The target is YahA, from Enterobacteriaceae.

Target sequence: MENHAKFVATEILNQLGGNRFIAMTGAKNFACFDENGESGLCFRLPSNFAMKGINLVKIKLTFSDTYLVTFSRVRGATVKEISKFDNIYCDQLECLFNEQTGLATRL

Starting minibinder sequence: SNNPNGIDVNAEPIVQAVADDLKKYMARVKGFSRDEKIAHFEKGIGNLEKLIALFKREPDENSPAVIKALEEYLEIFKKSLRAMRAAQ

Here is the predicted structure of the unmutated complex.
Amino acid sequence: MENHAKFVATEILNQLGGNRFIAMTGAKNFACFDENGESGLCFRLPSNFAMKGINLVKIKLTFSDTYLVTFSRVRGATVKEISKFDNIYCDQLECLFNEQTGLATRL
Amino acid sequence: SNNPNGIDVNAEPIVQAVADDLKKYMARVKGFSRDEKIAHFEKGIGNLEKLIALFKREPDENSPAVIKALEEYLEIFKKSLRAMRAAQ
């Protein structure tokens, strides 16, 4: 009955800091996804706020129980992958996000 | 959200999370020297101003409540900075 992809996406958001993360970064348009049995969270960041124009973040829980994290820049019809990291554990998510985007997740 | 894959968030928990984070921040800063406190409050004011401007520029249904909370904390940081500078 419950959507597994939504469960996984919600857990990832909590690992980022949940409502604190939203307030500190302006992250929005949170959605779950499923790619061939691997579920995850994607969301947008405000335009012209993160470093390198990053405004799309995708975090996928792989079958190896690690995250694949992709940072992208979307401008109109153009999508550019800025960076991608595999074998990321949940306790590394905030640090990776901060390093790649320049956005703080805490005061 | 009308997106079937969307994850809904509510303003009240966001505002509470900001309040909790402010309390933790103030506790961390309490032990700092005067000059360290000044530097932290100056940086925090800048960050809060950027966030307020951001939520005003790209608002959603939660933005008014988040903006109000951030503006209240901005005033607290400004008062604290004035107090630190005046205490010389």

All structures and effects on binding described here come from computation, and none has been measured.

## Variant 1: Leu48 and Arg57

Leu48→Val and Arg57→Gly both shorten side chains in the binder's second helix. Leu48 only grazes target Leu107, while Arg57 hydrogen-bonds to the side chain and backbone of target Ser47.

The result is a predicted loss, and the starting design remains the current lead. The variant cannot be placed reliably on the target, so its contacts are unknown. Glycine removes a hydrogen-bonding side chain, and both new residues are poorer helix formers, but neither can be singled out.

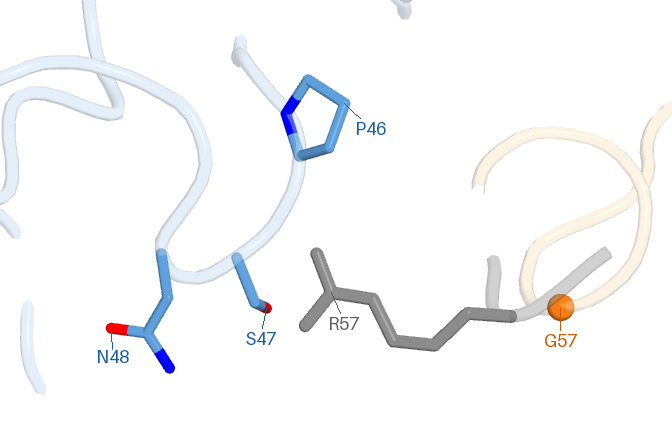
Arg57→Gly beside target Pro46, Ser47 and Asn48, with the old side chain gray, the new one orange and target residues blue. Here and below, any dashes link polar atoms that lie close in one sampled model; the text counts only contacts that most of the models share.

## Variant 2: Gly6 and Leu48

Gly6→Glu, in the binder's opening loop, is paired with Leu48→Ile. Gly6 brushes target Lys6, Phe30 and Ala31, and Leu48 just reaches target Leu107.

Predicted binding is essentially unchanged, and neither replacement is kept. Glu6 stays as peripheral as the glycine. Ile48 now rests against target Leu107, and binder Val9 against target Phe30, without evident benefit.

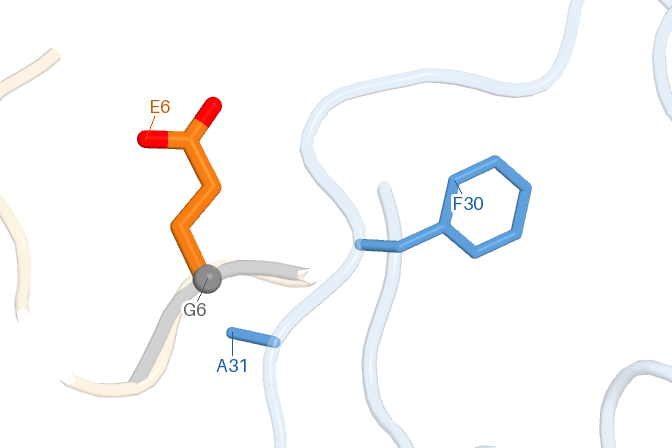
Gly6→Glu with target Phe30 and Ala31.

## Variant 3: Leu54

Leu54→Ala trims a second-helix residue that lies against target Pro46 and Phe49.

This single replacement brings a large predicted gain and becomes the current lead. Ala54 keeps both partners, and new packing appears elsewhere: binder Ile14 with target Ile22, binder Leu51 with target Thr25, and binder Glu58 with target Ser47. Leucine is probably too bulky here, whereas a methyl group lets the binder settle closer.

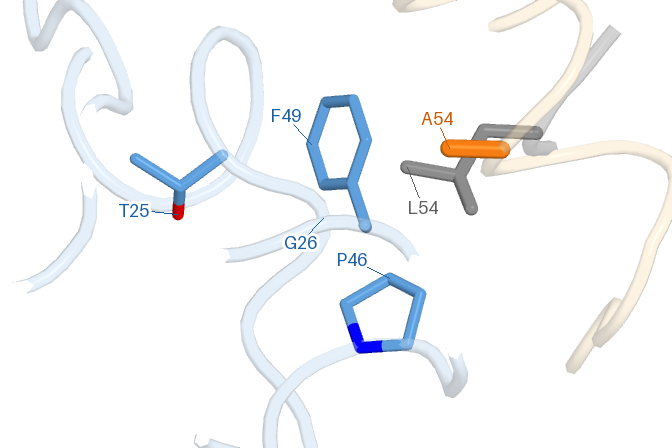
Leu54→Ala among target Thr25, Gly26, Pro46 and Phe49.

## Variant 4: Asn5 and Lys50

The binder takes Asn5→Tyr in its opening loop and Lys50→Arg in its second helix. Asn5 sits against target Cys32, their backbones hydrogen-bonded, and Lys50 skims target Phe49.

The prediction stays level, so the current lead stands. Tyr5 preserves the backbone pairing, which needs no particular side chain. Arg50 lies against target Phe49 and hydrogen-bonds to its backbone, to no clear advantage.

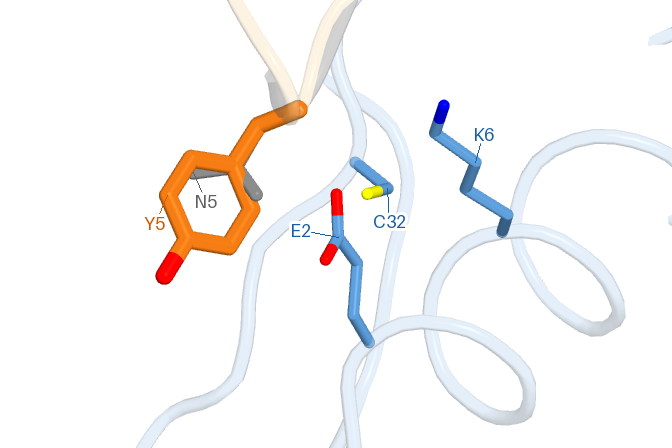
Asn5→Tyr near target Glu2, Lys6 and Cys32.

## Variant 5: Asp21 and Lys50

Here Lys50→Arg accompanies Asp21→Glu in the binder's first helix. Asp21 contacts target Arg20, Arg106 and Leu107, hydrogen-bonding to the last one's backbone, while Lys50 hardly reaches target Phe49.

A predicted gain follows, and both replacements are carried forward. Glu21 keeps the hydrogen bond and exchanges target Arg106 for Met24. Arg50 remains marginal, and binder Glu58 loses contact with target Pro46 and its bond to the Ser47 backbone. The longer acid may fit this particular lead better, but its effect is not isolated.

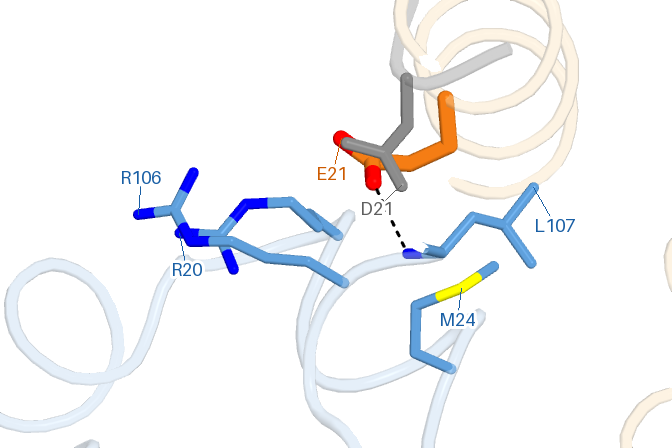
Asp21→Glu with target Arg20, Met24, Arg106 and Leu107.

## Variant 6: Tyr73

Tyr73→Phe removes a hydroxyl from a third-helix residue that has no lasting contact with the target.

Neither gain nor loss is predicted, and tyrosine stays. Phenylalanine also fails to engage the target, suggesting that the hydroxyl matters little.

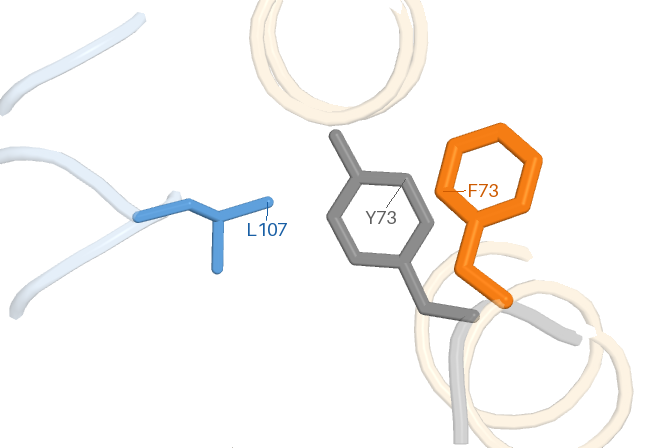
Tyr73→Phe, shown with target Leu107.

## Variant 7: Tyr25

Tyr25→Thr replaces a first-helix ring that leans on Leu107, the last residue of the target chain.

The variant is predicted to roughly match the current lead and is not adopted. Threonine still touches Leu107, and binder Leu48 gains packing there as binder Glu21 loses it. The aromatic ring appears dispensable.

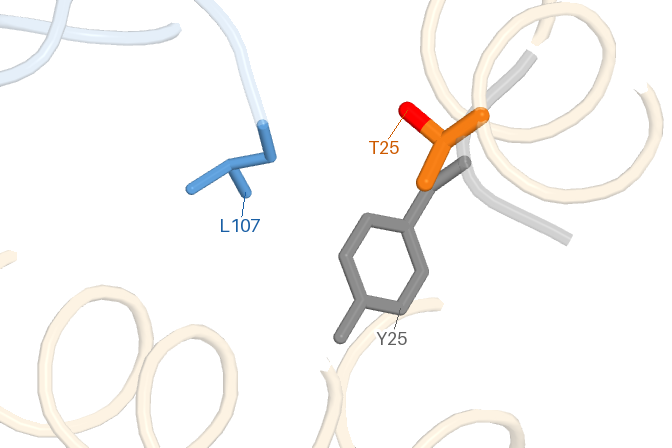
Tyr25→Thr beside target Leu107.

## Variant 8: Tyr25, Leu51 and Tyr73

Tyr25→Thr, Leu51→Val and Tyr73→Ala shrink a side chain in each binder helix. Tyr25 rests on target Leu107, Leu51 lies against target Met24, Thr25 and Phe49, and Tyr73 has no regular target partner.

Together they give a predicted gain and become the current lead. Val51 retains leucine's partners, and binder Thr25 hydrogen-bonds to the target's Leu107 backbone. Binder Glu21 leaves target Met24 and forms a salt bridge with target Arg20, while binder Val9 and Leu22 pack against target Phe30 and Leu107, respectively. Since Tyr25→Thr alone is neutral, the gain probably requires one or both of the other replacements, perhaps through a closer fit.

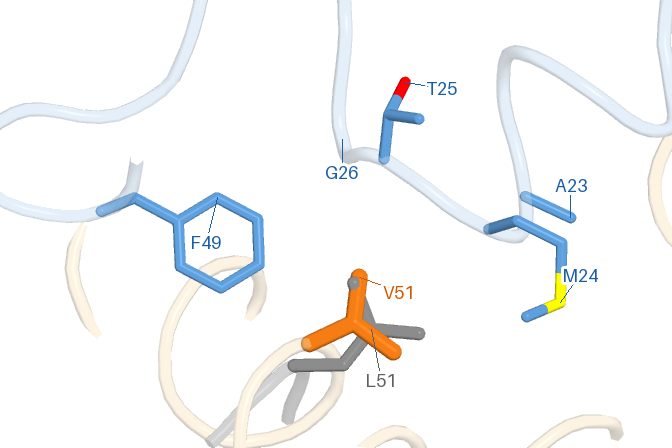
Leu51→Val among target Ala23, Met24, Thr25, Gly26 and Phe49.

## Variant 9: Ile14 and Glu21

Ile14→Thr and Glu21→Gln both alter the first helix. Ile14 covers target Asn19, Ile22 and Ala23. Glu21 touches target Arg106, pairs with Arg20 and hydrogen-bonds to the Leu107 backbone.

The pair is set aside after a predicted loss. Thr14 hydrogen-bonds to target Asn19 but gives up Ile22. Gln21 trades the salt bridge for a hydrogen bond and loses the bond to Leu107. Reduced hydrophobic cover at position 14 is a plausible cause, though the two effects are not separated.

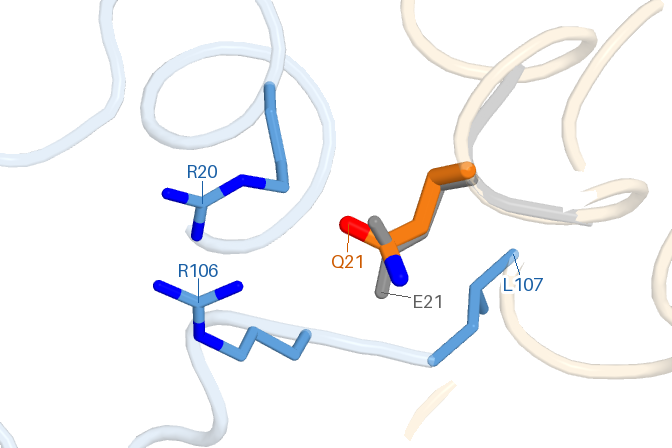
Glu21→Gln with target Arg20, Arg106 and Leu107.

## Variant 10: Asn5, Gly6 and Glu21

This variant combines Asn5→Tyr, Gly6→Arg and Glu21→Asp. The backbones of Asn5 and Gly6 bond to target Cys32 and Lys6, respectively, and Glu21 pairs with target Arg20.

Little changes in the prediction, and the current lead is retained. Both loop bonds survive. Asp21 loses the salt bridge and target Arg106 but still contacts Arg20 and Leu107, so the bridge seems inessential.

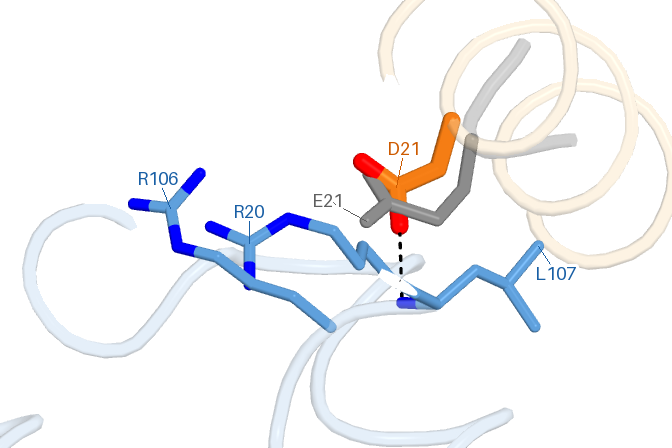
Glu21→Asp beside target Arg20, Arg106 and Leu107.

## Variant 11: Ile14 and Val51

Ile14→Tyr enlarges the binder residue lying over target Asn19, Ile22 and Ala23. Val51→Asn puts an amide where valine meets target Met24, Thr25 and Phe49.

The predicted loss is large, and both are discarded. Tyr14 keeps the same partners, but Asn51 gives up valine's packing for a hydrogen bond to the target's Met24 backbone. Binder Val9 also parts from target Ile22 and Phe30. An amide probably suits the largely nonpolar patch poorly, and the tyrosine may displace the opening loop. Either or both could be responsible.

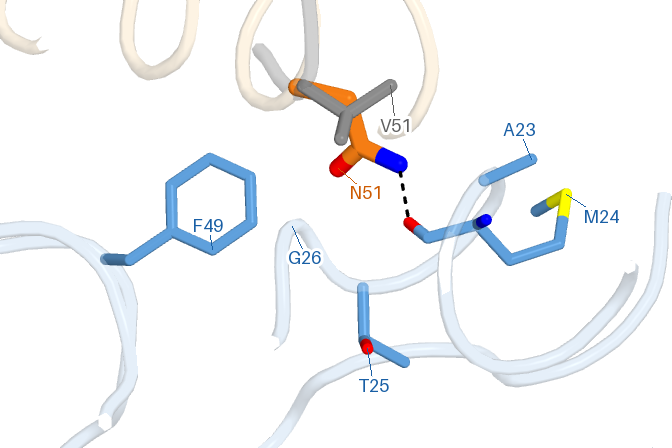
Val51→Asn among target Ala23, Met24, Thr25, Gly26 and Phe49.

## Variant 12: Asn5, Gly6 and Pro13

Asn5→Tyr and Gly6→Arg now come with Pro13→Leu in the first helix. The loop residues hold target Cys32 and Lys6 through backbone bonds, and Pro13 grazes target Asn19.

Predicted binding holds steady, and nothing is carried forward. The loop bonds persist and Leu13 remains at the fringe, so the added bulk seems to find little to grip.

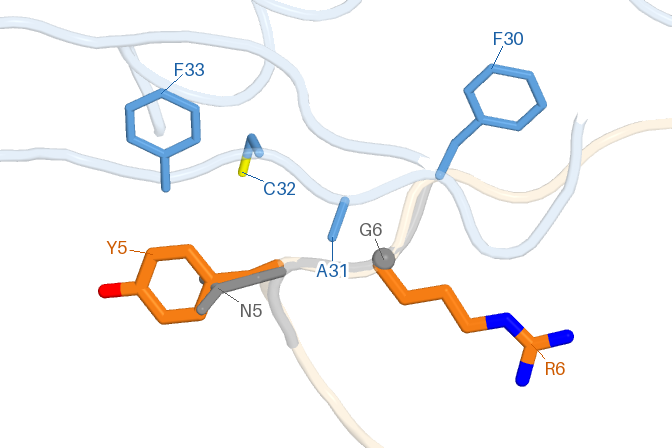
Asn5→Tyr and Gly6→Arg along target Phe30, Ala31, Cys32 and Phe33.

## Variant 13: Gly6, Val9 and Thr25

The binder receives Gly6→Lys, Val9→Ile and Thr25→Ile. Its Gly6 backbone bonds to target Lys6, its Val9 sits on target Ile22 and Phe30, and its Thr25 bonds to the target's Leu107 backbone.

No appreciable gain or loss is predicted, leaving the current lead in place. The loop contacts hold. Ile25 still touches Leu107, but the hydrogen bonds from binder positions 25 and 28 disappear, suggesting that they are dispensable or offset by the other changes.

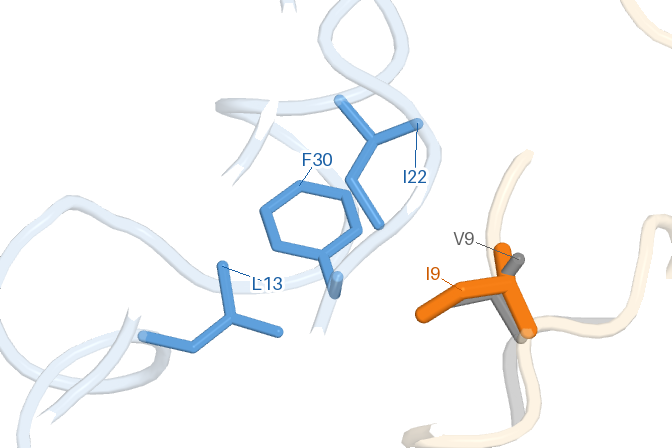
Val9→Ile with target Leu13, Ile22 and Phe30.

## Variant 14: Asn47

Asn47→Phe places a ring in the second helix, where asparagine touches target Ala104.

The prediction is about even, and asparagine is kept. Phe47 additionally reaches target Met24 and Leu107, and binder Arg50 engages target Phe49. Binder Leu22 loses its hold on Leu107, however, so the changes may cancel.

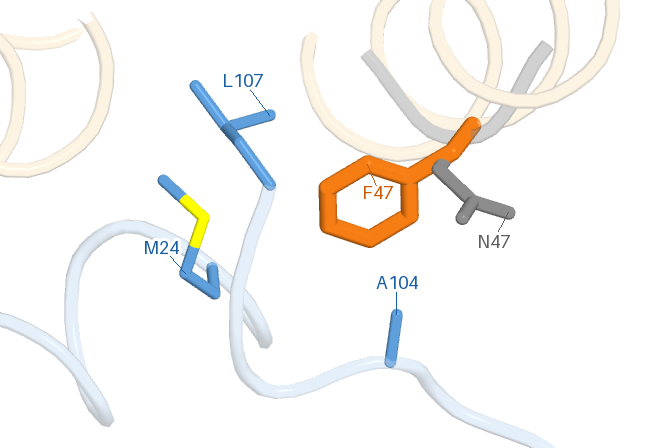
Asn47→Phe near target Met24, Ala104 and Leu107.

## Variant 15: Asn5

Asn5→Tyr is made alone, at the loop position paired with target Cys32.

It is neutral in the prediction and is not retained. Tyr5 keeps the pairing and adds contact with target Glu2, consistent with the backbone doing the useful work here.

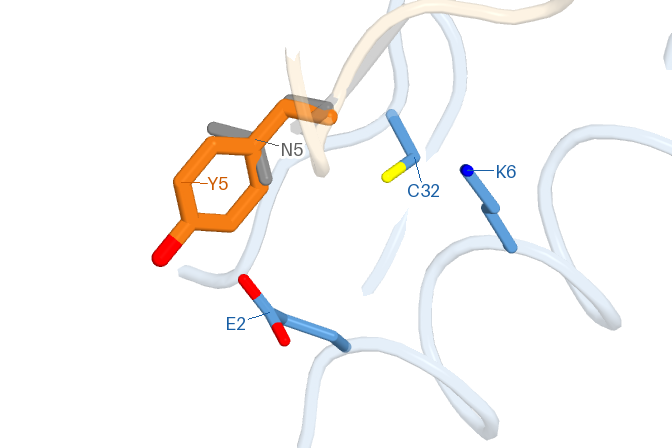
Asn5→Tyr with target Glu2, Lys6 and Cys32.

## Variant 16: Glu21

Glu21→Ser removes the binder acid that contacts target Arg20, Arg106 and Leu107.

Predicted binding scarcely moves, and glutamate stays. Ser21 still touches Arg20 and Leu107, but without the salt bridge or hydrogen bond. In this lead, negative charge at position 21 appears unnecessary.

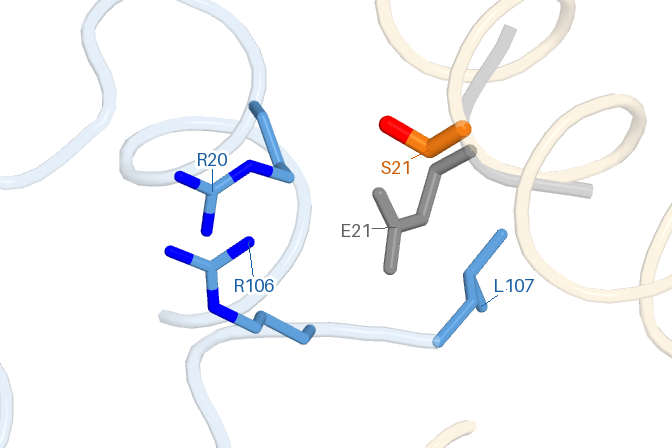
Glu21→Ser beside target Arg20, Arg106 and Leu107.

## Variant 17: Glu58

Glu58→Asp shortens an acid in the loop after the binder's second helix. Glu58 forms a salt bridge with target Lys28 and hydrogen-bonds to target Ser47.

With no clear predicted change, the current lead remains. Asp58 keeps the bridge but loses Ser47, whose backbone now bonds to binder Arg57, possibly compensating.

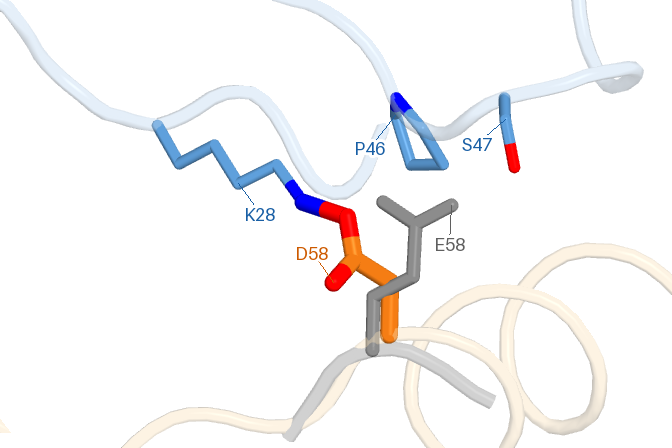
Glu58→Asp with target Lys28, Pro46 and Ser47.

## Variant 18: Val9

Val9→Ile adds a carbon to the loop residue resting on target Ile22 and Phe30.

The predicted outcome is a near tie, and valine is retained. Isoleucine has the same partners, so either branched hydrophobic side chain seems sufficient.

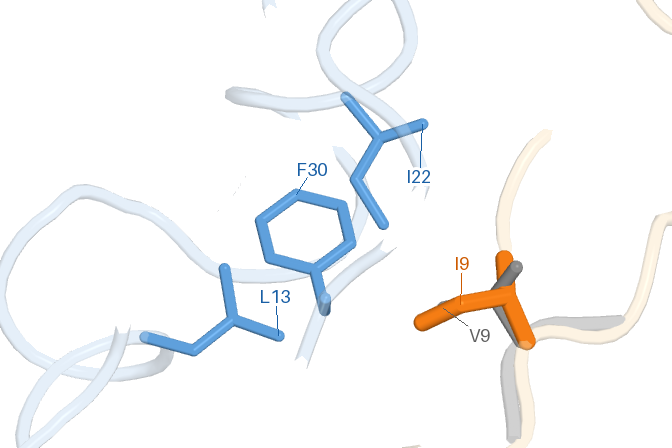
Val9→Ile beside target Leu13, Ile22 and Phe30.

## The final design and what the target favors

The best design overall is variant 8, a large predicted gain over the start, with a confidently modelled interface. It carries Asp21→Glu, Tyr25→Thr, Lys50→Arg, Leu51→Val, Leu54→Ala and Tyr73→Ala.

Final sequence: SNNPNGIDVNAEPIVQAVADELKKTMARVKGFSRDEKIAHFEKGIGNLERVIAAFKREPDENSPAVIKALEEALEIFKKSLRAMRAAQ

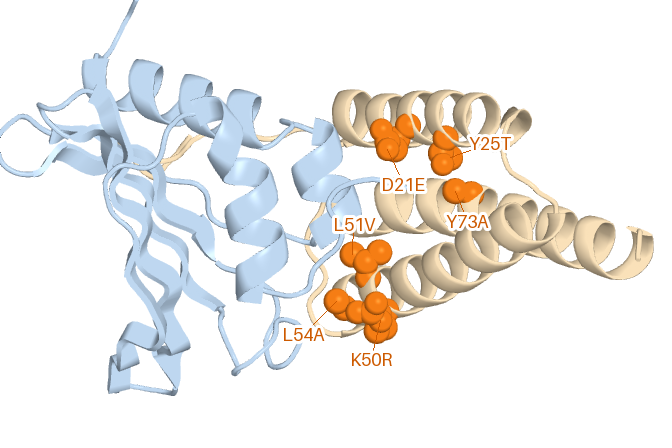
The final complex, with the target pale blue, the binder pale orange and side chains that differ from the start as orange spheres.

The predictions favor compact nonpolar side chains where the binder's second helix meets target Met24, Thr25, Pro46 and Phe49. Alanine at binder position 54 has the clearest support, and valine at 51 belongs to a favorable combination. Nearby, binder Phe55 covers target Ala23 and Gly26, though it is never varied. Branched hydrophobic residues suit the surface around target Ile22 and Phe30, with isoleucine at binder position 14 and valine or isoleucine at 9.

The edges are more tolerant. Binder positions 4 to 7 use backbone hydrogen bonds to hold target Lys6, Phe30 and Cys32, and larger side chains at 5 and 6 bring no predicted gain. Binder Leu22, Thr25, Leu48 and Phe77 surround target Leu107, with no need for a ring at 25. Binder position 21 accepts glutamate, aspartate or serine, and either acid at 58 pairs with target Lys28.

The predictions argue against leucine at binder position 54. They also caution against asparagine at 51, threonine or tyrosine at 14, and valine at 48 with glycine at 57, although these losses all come from paired replacements. Overall, they favor a close hydrophobic fit at the center over extra contacts at the rim.